# Shaping an antibody against a DsrE/DsrF-like protein

Our target was a bacterial protein of the DsrE/DsrF-like family. The site of interest combined helices bearing both hydrophobic and charged side chains with a neighboring loop of asparagine, proline, alanine and histidine.

The target sequence: MSKTAIVIYSDPKANSEEALGRVFNAMFLAYELKDKEQEVALIFQGTGVRWVSELTNPAHPANALYNAISDKVAGACLGCADVFGATEDVKSTGVSLVGDKAIPGTSGVIDLSRYLDEGYRLVTF

The starting antibody Fv: VH: QVQLVQSGAEVKKPGASVKVSCKASGYMSLYYFMHWVRQAPGQGLEWIGYIFNLMELPYYNQKFKNRVTMTRDTSTSTAYMELSRLRSEDTAVYYCAREKVQATSSRGPLDIWGQGTTLTVSS VL: DIQMTQSPSSLSASVGDRVTITCKASQSISYNGYNFLNWYQQKPGKAPKLLIYAGSTLHSGVPSRFSGSGSGTDFTLTISPVQAEDFATYYCQQRINTTVTFGAGTKLELK

A model of the two together, with the target as the first chain:
Amino acid sequence: MSKTAIVIYSDPKANSEEALGRVFNAMFLAYELKDKEQEVALIFQGTGVRWVSELTNPAHPANALYNAISDKVAGACLGCADVFGATEDVKSTGVSLVGDKAIPGTSGVIDLSRYLDEGYRLVTF
Amino acid sequence: QVQLVQSGAEVKKPGASVKVSCKASGYMSLYYFMHWVRQAPGQGLEWIGYIFNLMELPYYNQKFKNRVTMTRDTSTSTAYMELSRLRSEDTAVYYCAREKVQATSSRGPLDIWGQGTTLTVSS
Amino acid sequence: DIQMTQSPSSLSASVGDRVTITCKASQSISYNGYNFLNWYQQKPGKAPKLLIYAGSTLHSGVPSRFSGSGSGTDFTLTISPVQAEDFATYYCQQRINTTVTFGAGTKLELK
Repeated sequence: MSKTAIVIYSDPKANSEEALGRVFNAMFLAYELKDKEQEVALIFQGTGVRWVSELTNPAHPANALYNAISDKVAGACLGCADVFGATEDVKSTGVSLVGDKAIPGTSGVIDLSRYLDEGYRLVTF
Repeated sequence: QVQLVQSGAEVKKPGASVKVSCKASGYMSLYYFMHWVRQAPGQGLEWIGYIFNLMELPYYNQKFKNRVTMTRDTSTSTAYMELSRLRSEDTAVYYCAREKVQATSSRGPLDIWGQGTTLTVSS
Repeated sequence: DIQMTQSPSSLSASVGDRVTITCKASQSISYNGYNFLNWYQQKPGKAPKLLIYAGSTLHSGVPSRFSGSGSGTDFTLTISPVQAEDFATYYCQQRINTTVTFGAGTKLELK
């Protein structure tokens, strides 16, 4: 059984085909791993925290795919959401803001090293 | 420059089915909805539904959901709409139309239209 | 579903006139500063052609005599001055969520 942490960094505000390609392929991977009953965690970090409000919107073309794998969402980085002005948007979706690693000068970030310690592979998008 | 080229005119009897094709010529990204819209003689535009091209994910107007099937073939860049149990009221011109997807908003206009496919349903 | 009420159903104008077509949605089709309202022109025997999107943005190649305005539920297409090639049927269309609704159309005829 594999363990994979999929971390989305790409920025929807780039408003590009590349940003769309990255988010869709991240979620395709999450879907395939879920379908194979492998352990997968989907994480939003950096500017990727801005995806949460886009993907949870029923009008977004990726919304149906997001809903199919939303049970695999581990959370969005709290410190990143604060820095990039996405905190209220993320709160409104019900996706968890996670800051379990203390980093000086931030409100805390997601502890990615814990995923590595637990045997996860990290794949970034 | 992208064009949408639709299959030719169809004449059908009530109770039959029709399958209309819509082929994209030229480069077009995979990130679009293909909509289908019809127009009965002398009438306005009526939305039938769309299919998201990247994933075969259709969404249908409730009026048609029991009679319409939308599919696509990415290898040929062709979208299809099949309408079953035809009635005389289905006589119309059927258009395909593209809605381009964007990262921050996926709710754009129908910016490219096919030429239309005339369907006549008569005894 | 969001109903789109377009008025008038038809109107007559001369070349050089200013004409105004309105479109009213049964609920707001504006969100976060974006108007999910598009305008199309259709000439007989031809496919519709995009004129204006996002309520007020001209599509590439559309003459500046076309303009769109409005927000929320009330939207307006203005043609000033009307030219000979502008006699056609005009449709508004909403796409704020998953469904699409067109107005019934406005036929602009030569007076």

HC and LC denote the antibody's heavy and light chains, each numbered sequentially. Every structure and binding effect here was predicted by computation, and none was measured at the bench. Each design was built on the best one so far, the reference, and compared with it. The first reference was the starting antibody, which had no reliable placement on the target.

## Design 1

We began in CDR-H3 with HC A103Y, S106V and R107T, and predicted binding was weaker. Neither version settled convincingly on the target, so contacts offered no explanation.

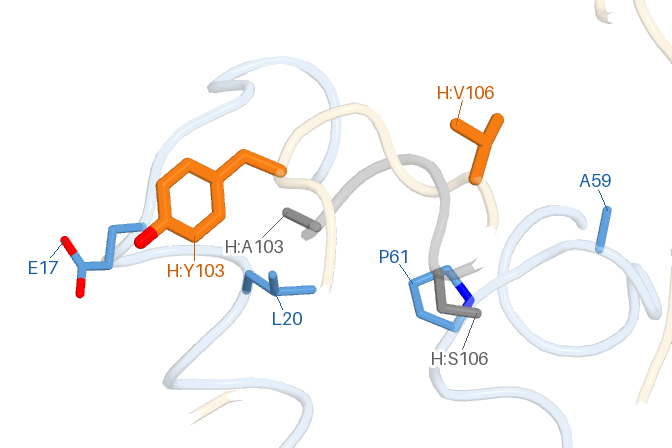
HC A103Y and S106V near target Glu17, Leu20, Ala59 and Pro61, with the old binder laid onto the new pose, old side chains gray, new ones orange and target residues blue. In every panel, a dashed line is a polar contact in that particular model; the text goes by what most predictions agree on, which may be fewer bonds.

## Design 2

HC L57Y, S105N and R107A left predicted binding about the same. The antibody's position remained uncertain, and the mutations were dropped.

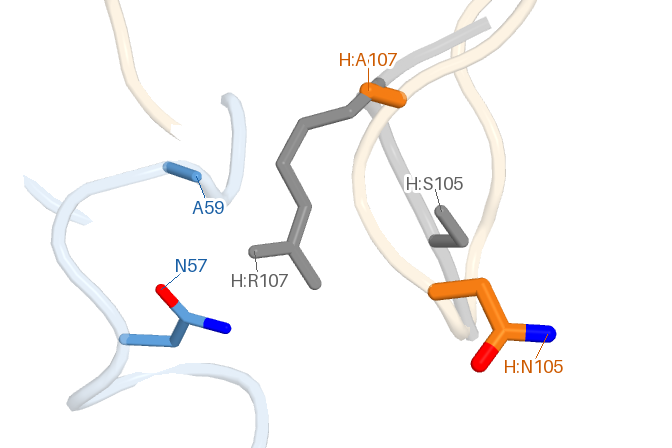
HC R107A and S105N with target Asn57 and Ala59.

## Design 3

With HC Y27W and S105Y, the antibody was predicted to bind worse. Both side chains grew, but no trustworthy interface emerged to interpret.

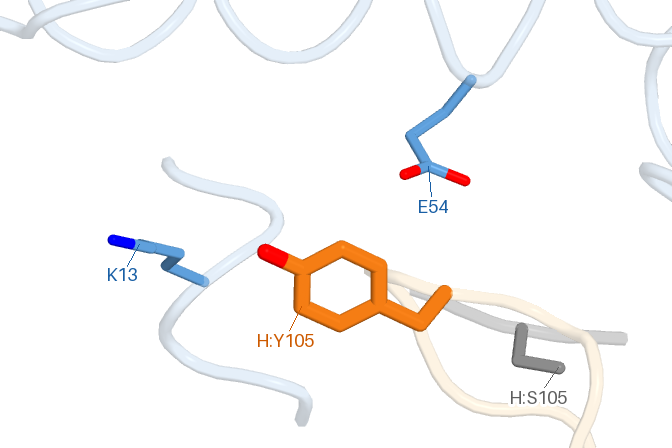
HC S105Y with target Lys13 and Glu54.

## Design 4

HC K100P, Q102T and T104R were together computed to be unfavorable. The binding mode was unresolved, and the starting antibody remained the reference.

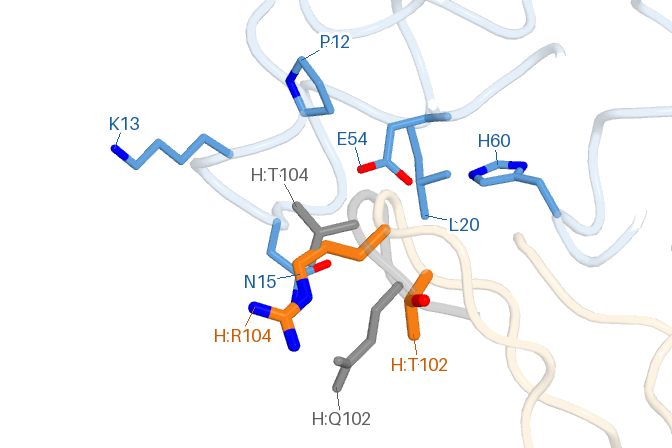
HC T104R and Q102T with target Pro12, Lys13, Asn15, Leu20, Glu54 and His60.

## Design 5

The single mutation HC T104Y made predicted binding far stronger. A defined pose appeared, with the tyrosine lying against target Pro12, Lys13 and Glu54 and its backbone hydrogen-bonding to target Asn15. A broad ring could plausibly cover the proline and the carbon stretches of the charged side chains, as a short threonine could not. This became the reference.

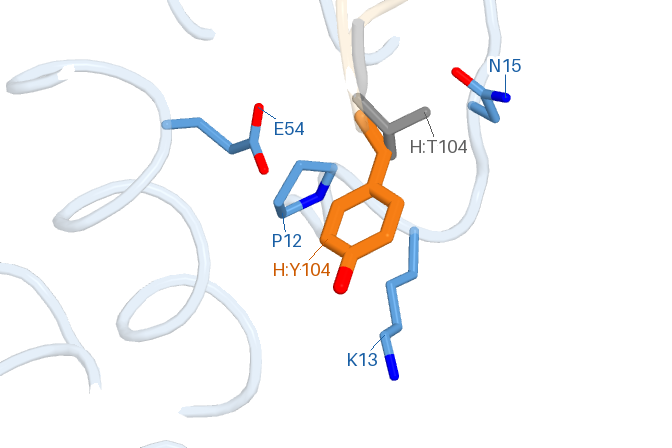
HC T104Y with target Pro12, Lys13, Asn15 and Glu54.

## Design 6

Next came HC M28T, Y31F and Y104I, a design predicted to bind far worse. The defined pose was lost. HC Met28 had made no lasting contact, while HC Tyr31 had rested on target Glu17, Leu20 and Phe24. Removing the ring at HC 104 was the likeliest cause, although this design did not isolate it.

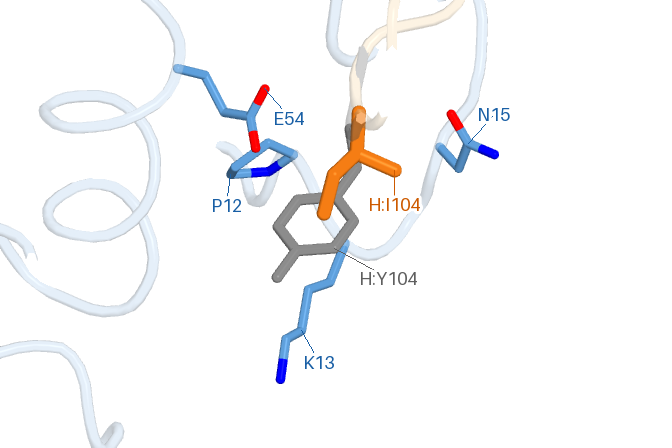
HC Y104I with target Pro12, Lys13, Asn15 and Glu54.

## Design 7

Pairing HC F33L with LC F36Y was computed to be highly favorable, and both were carried forward. HC Leu33 met target Pro61 just as the phenylalanine had, and LC 36 had no consistent partner before or after. The contacts therefore left this large gain unexplained.

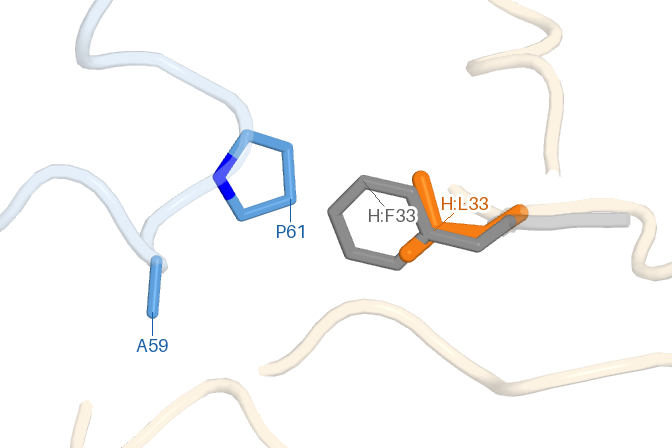
HC F33L with target Ala59 and Pro61.

## Design 8

Predicted binding weakened with HC E56G, HC Q102T and LC I96Y. Of these positions, only HC 102 reached the target, grazing Asn15, Leu20 and His60 in both versions. Next door, HC Ala103 lost its backbone hydrogen bond to target His60, which may have contributed.

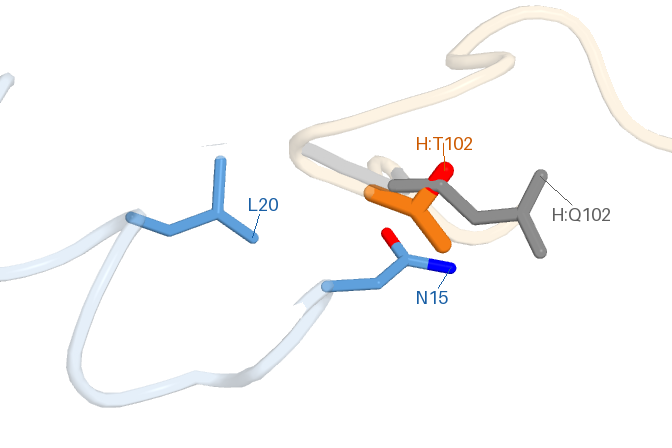
HC Q102T with target Asn15 and Leu20.

## Design 9

HC Y31F, N53A and L57Q were computed to be roughly neutral, so the reference stood. HC Phe31 kept the packing against target Glu17, Leu20 and Phe24 and added Gly21, suggesting that the hydroxyl was dispensable. HC 53 stayed unengaged, HC 57 still brushed target Ala64, and LC Thr98 lost its packing against target Pro58.

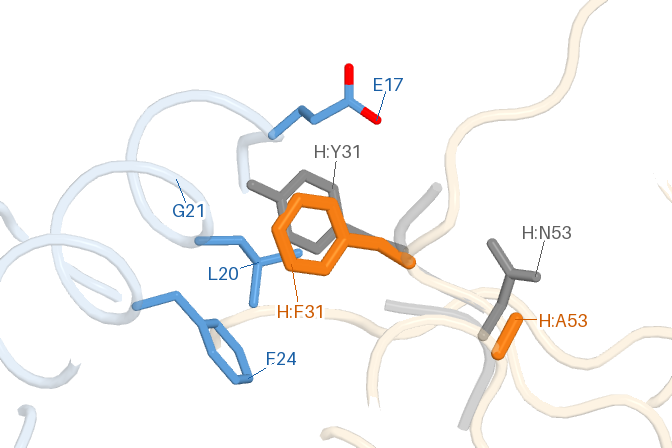
HC Y31F and N53A with target Glu17, Leu20, Gly21 and Phe24.

## Design 10

The design carrying HC Q102T, HC S105A and LC Y31R was predicted to bind better and became the reference. HC Ala105 retained the backbone hydrogen bond to target Glu54 and also nestled against target Ala59 and His60, a spot that may suit a small nonpolar group. LC Arg31 just reached target Asn57, while HC 102 kept its light contacts.

HC Tyr104 traded packing on target Lys13 for Asn15. HC Met55 and Ala103 gave up packing against target Phe24 and Leu20, respectively. No single mutation could be credited with the net gain.

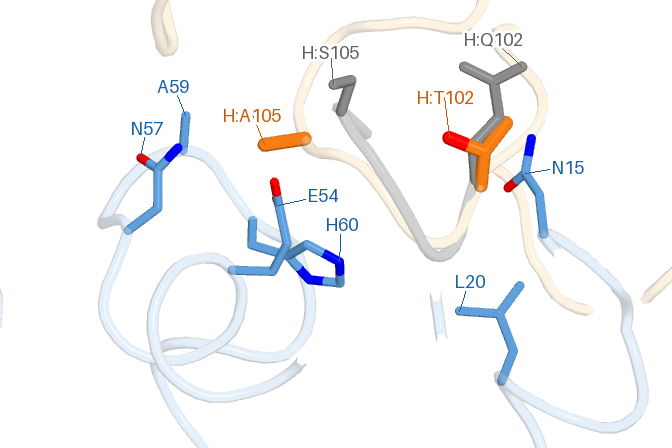
HC S105A and Q102T with target Asn15, Leu20, Glu54, Asn57, Ala59 and His60.

## Design 11

HC S29K made little difference to predicted binding and was not kept. The serine's hydrogen bond to target Glu17 gave way to lysine packing, and HC Thr102 gained a backbone hydrogen bond to target His60. Bringing opposite charges together offered no evident advantage.

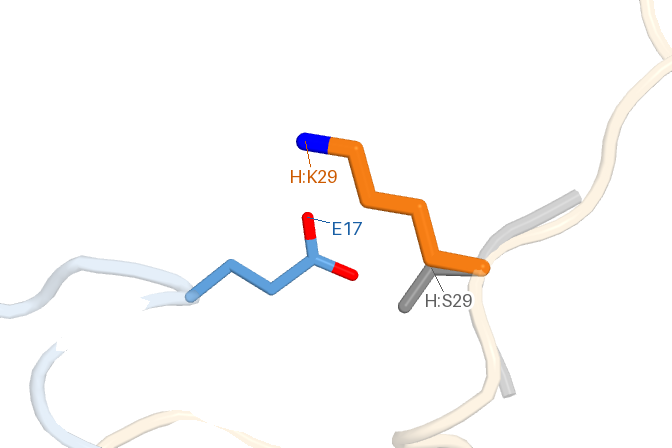
HC S29K with target Glu17.

## Design 12

Together, HC P109K and LC I96Y were computed to be unfavorable. HC 109 stayed out of the interface, and LC Tyr96 only skimmed target Ala59. Elsewhere, hydrogen bonds formed to target His60 and Asn57, and packing on target Lys13 returned, so the contacts did not account for the decline.

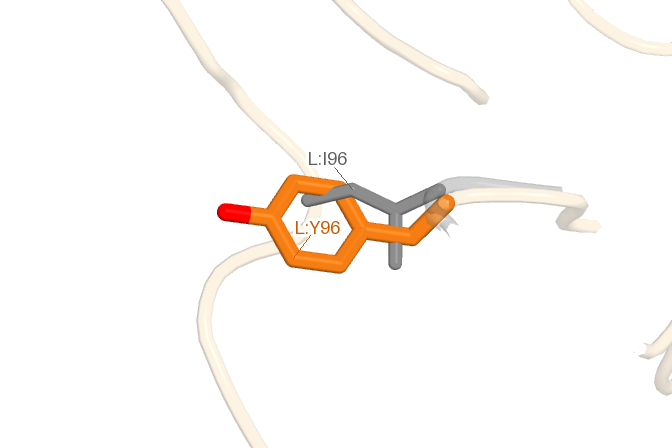
LC I96Y, with the old binder laid onto the new pose and no target residue close enough to draw.

## Design 13

LC I96Y on its own gave weaker predicted binding. Neither side chain held a steady target contact, yet CDR-H3 contacts shifted. HC Ala105 lost its packing against target Ala59 and His60, although HC Ala103 and Tyr104 regained target Leu20 and Lys13, respectively. The bulkier residue may have acted indirectly, by disturbing nearby loops.

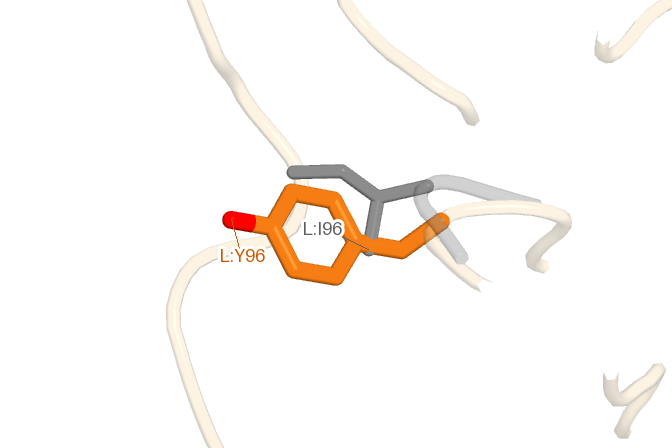
LC I96Y, with no target residue close enough to draw.

## Design 14

When HC L57E accompanied LC I96Y, predicted binding was far weaker. The glutamate grazed target Pro61 and Ala64 as the leucine had, and HC Arg107 replaced HC Ala105 against target Ala59. The drop exceeded that for LC I96Y alone, perhaps because a negative charge sat poorly beside these nonpolar residues.

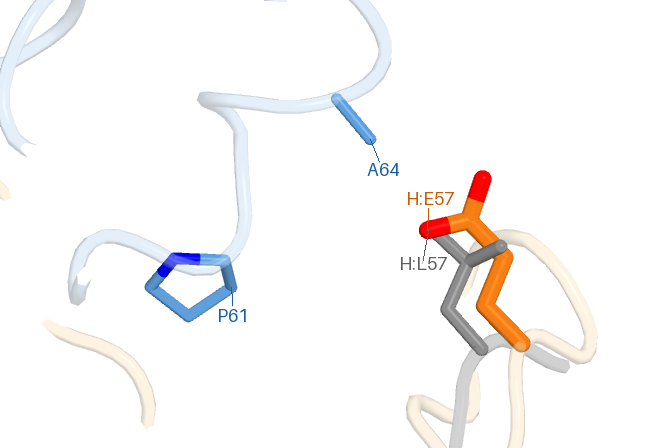
HC L57E with target Pro61 and Ala64.

## Design 15

HC M55L, HC Y104H and LC T98V were computed to be strongly unfavorable as a set. HC His104 packed against and hydrogen-bonded to target Glu54 but lacked the tyrosine's contact with target Asn15, and HC Val101 lost its packing on target Leu20. HC Leu55 kept target Phe28 and Leu65, while LC Val98 settled against target Ala59. The smaller, more polar ring at HC 104 was a plausible but unproven cause.

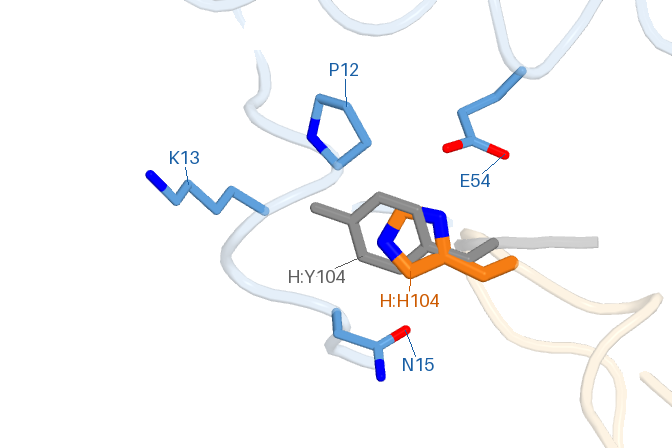
HC Y104H with target Pro12, Lys13, Asn15 and Glu54.

## Design 16

With HC M55L, E99A and G108M, the antibody was predicted to bind better, and all three were kept. HC Met108 lay against target His60 and Pro61, perhaps filling space that glycine had left empty. HC Leu55 lost target Leu65 but held Phe28, where HC Leu54 joined it. HC 99 had no stable contact in either form.

HC Thr102 also gained a backbone hydrogen bond to target His60, and HC Tyr104 shifted its packing from target Asn15 to Lys13. The mutations' individual shares remained unknown.

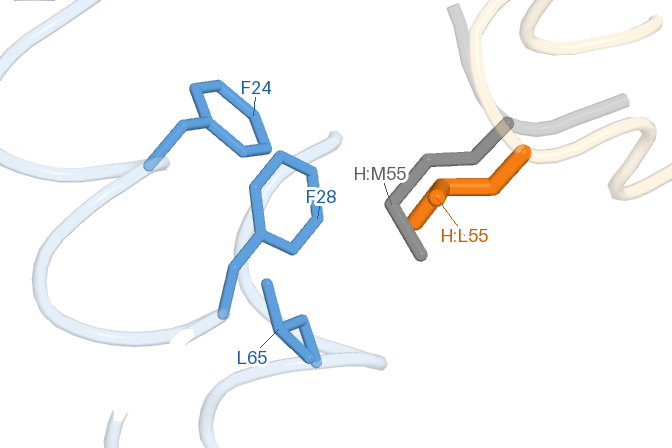
HC M55L with target Phe24, Phe28 and Leu65.

## What the predictions favored

Design 16 was the best overall, with a confidently modelled interface and far stronger predicted binding than the start. It carried HC F33L, M55L, E99A, Q102T, T104Y, S105A and G108M, plus LC Y31R and F36Y.

Its sequence: VH: QVQLVQSGAEVKKPGASVKVSCKASGYMSLYYLMHWVRQAPGQGLEWIGYIFNLLELPYYNQKFKNRVTMTRDTSTSTAYMELSRLRSEDTAVYYCARAKVTAYASRMPLDIWGQGTTLTVSS VL: DIQMTQSPSSLSASVGDRVTITCKASQSISRNGYNYLNWYQQKPGKAPKLLIYAGSTLHSGVPSRFSGSGSGTDFTLTISPVQAEDFATYYCQQRINTTVTFGAGTKLELK

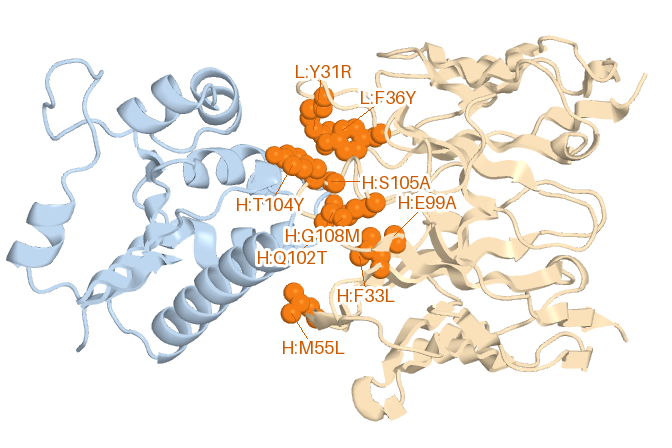
The final complex, with the target pale blue, the binder pale orange and side chains that differ from the start as orange spheres.

Most clearly, the predictions favored tyrosine at HC 104, lying on target Pro12, Lys13 and Glu54 and hydrogen-bonding to the Lys13 backbone. Around it, the small HC residues Thr102, Ala103 and Ala105 supplied backbone hydrogen bonds to the target's Asn15, Glu54 and His60 between them.

Hydrophobic side chains carried much of the rest. Aromatic HC Tyr31 and Phe52, with aliphatic Leu54, Leu55 and Val101, covered the target's helical strip of Leu20, Phe24 and Phe28, while HC Leu33 and Met108 gathered at target Pro61. The rim was polar, with LC Arg31 and Tyr36 hydrogen-bonding to target Asn57 and LC Arg95 to the backbone of target Ala59.

The predictions argued against tyrosine at LC 96 and, on the evidence of combined mutations only, against glutamate at HC 57 and isoleucine, histidine or arginine at HC 104. Overall, they favored a tyrosine anchor flanked by small residues, nonpolar cover for the helix and Pro61, and hydrogen-bonding partners along the target's loop.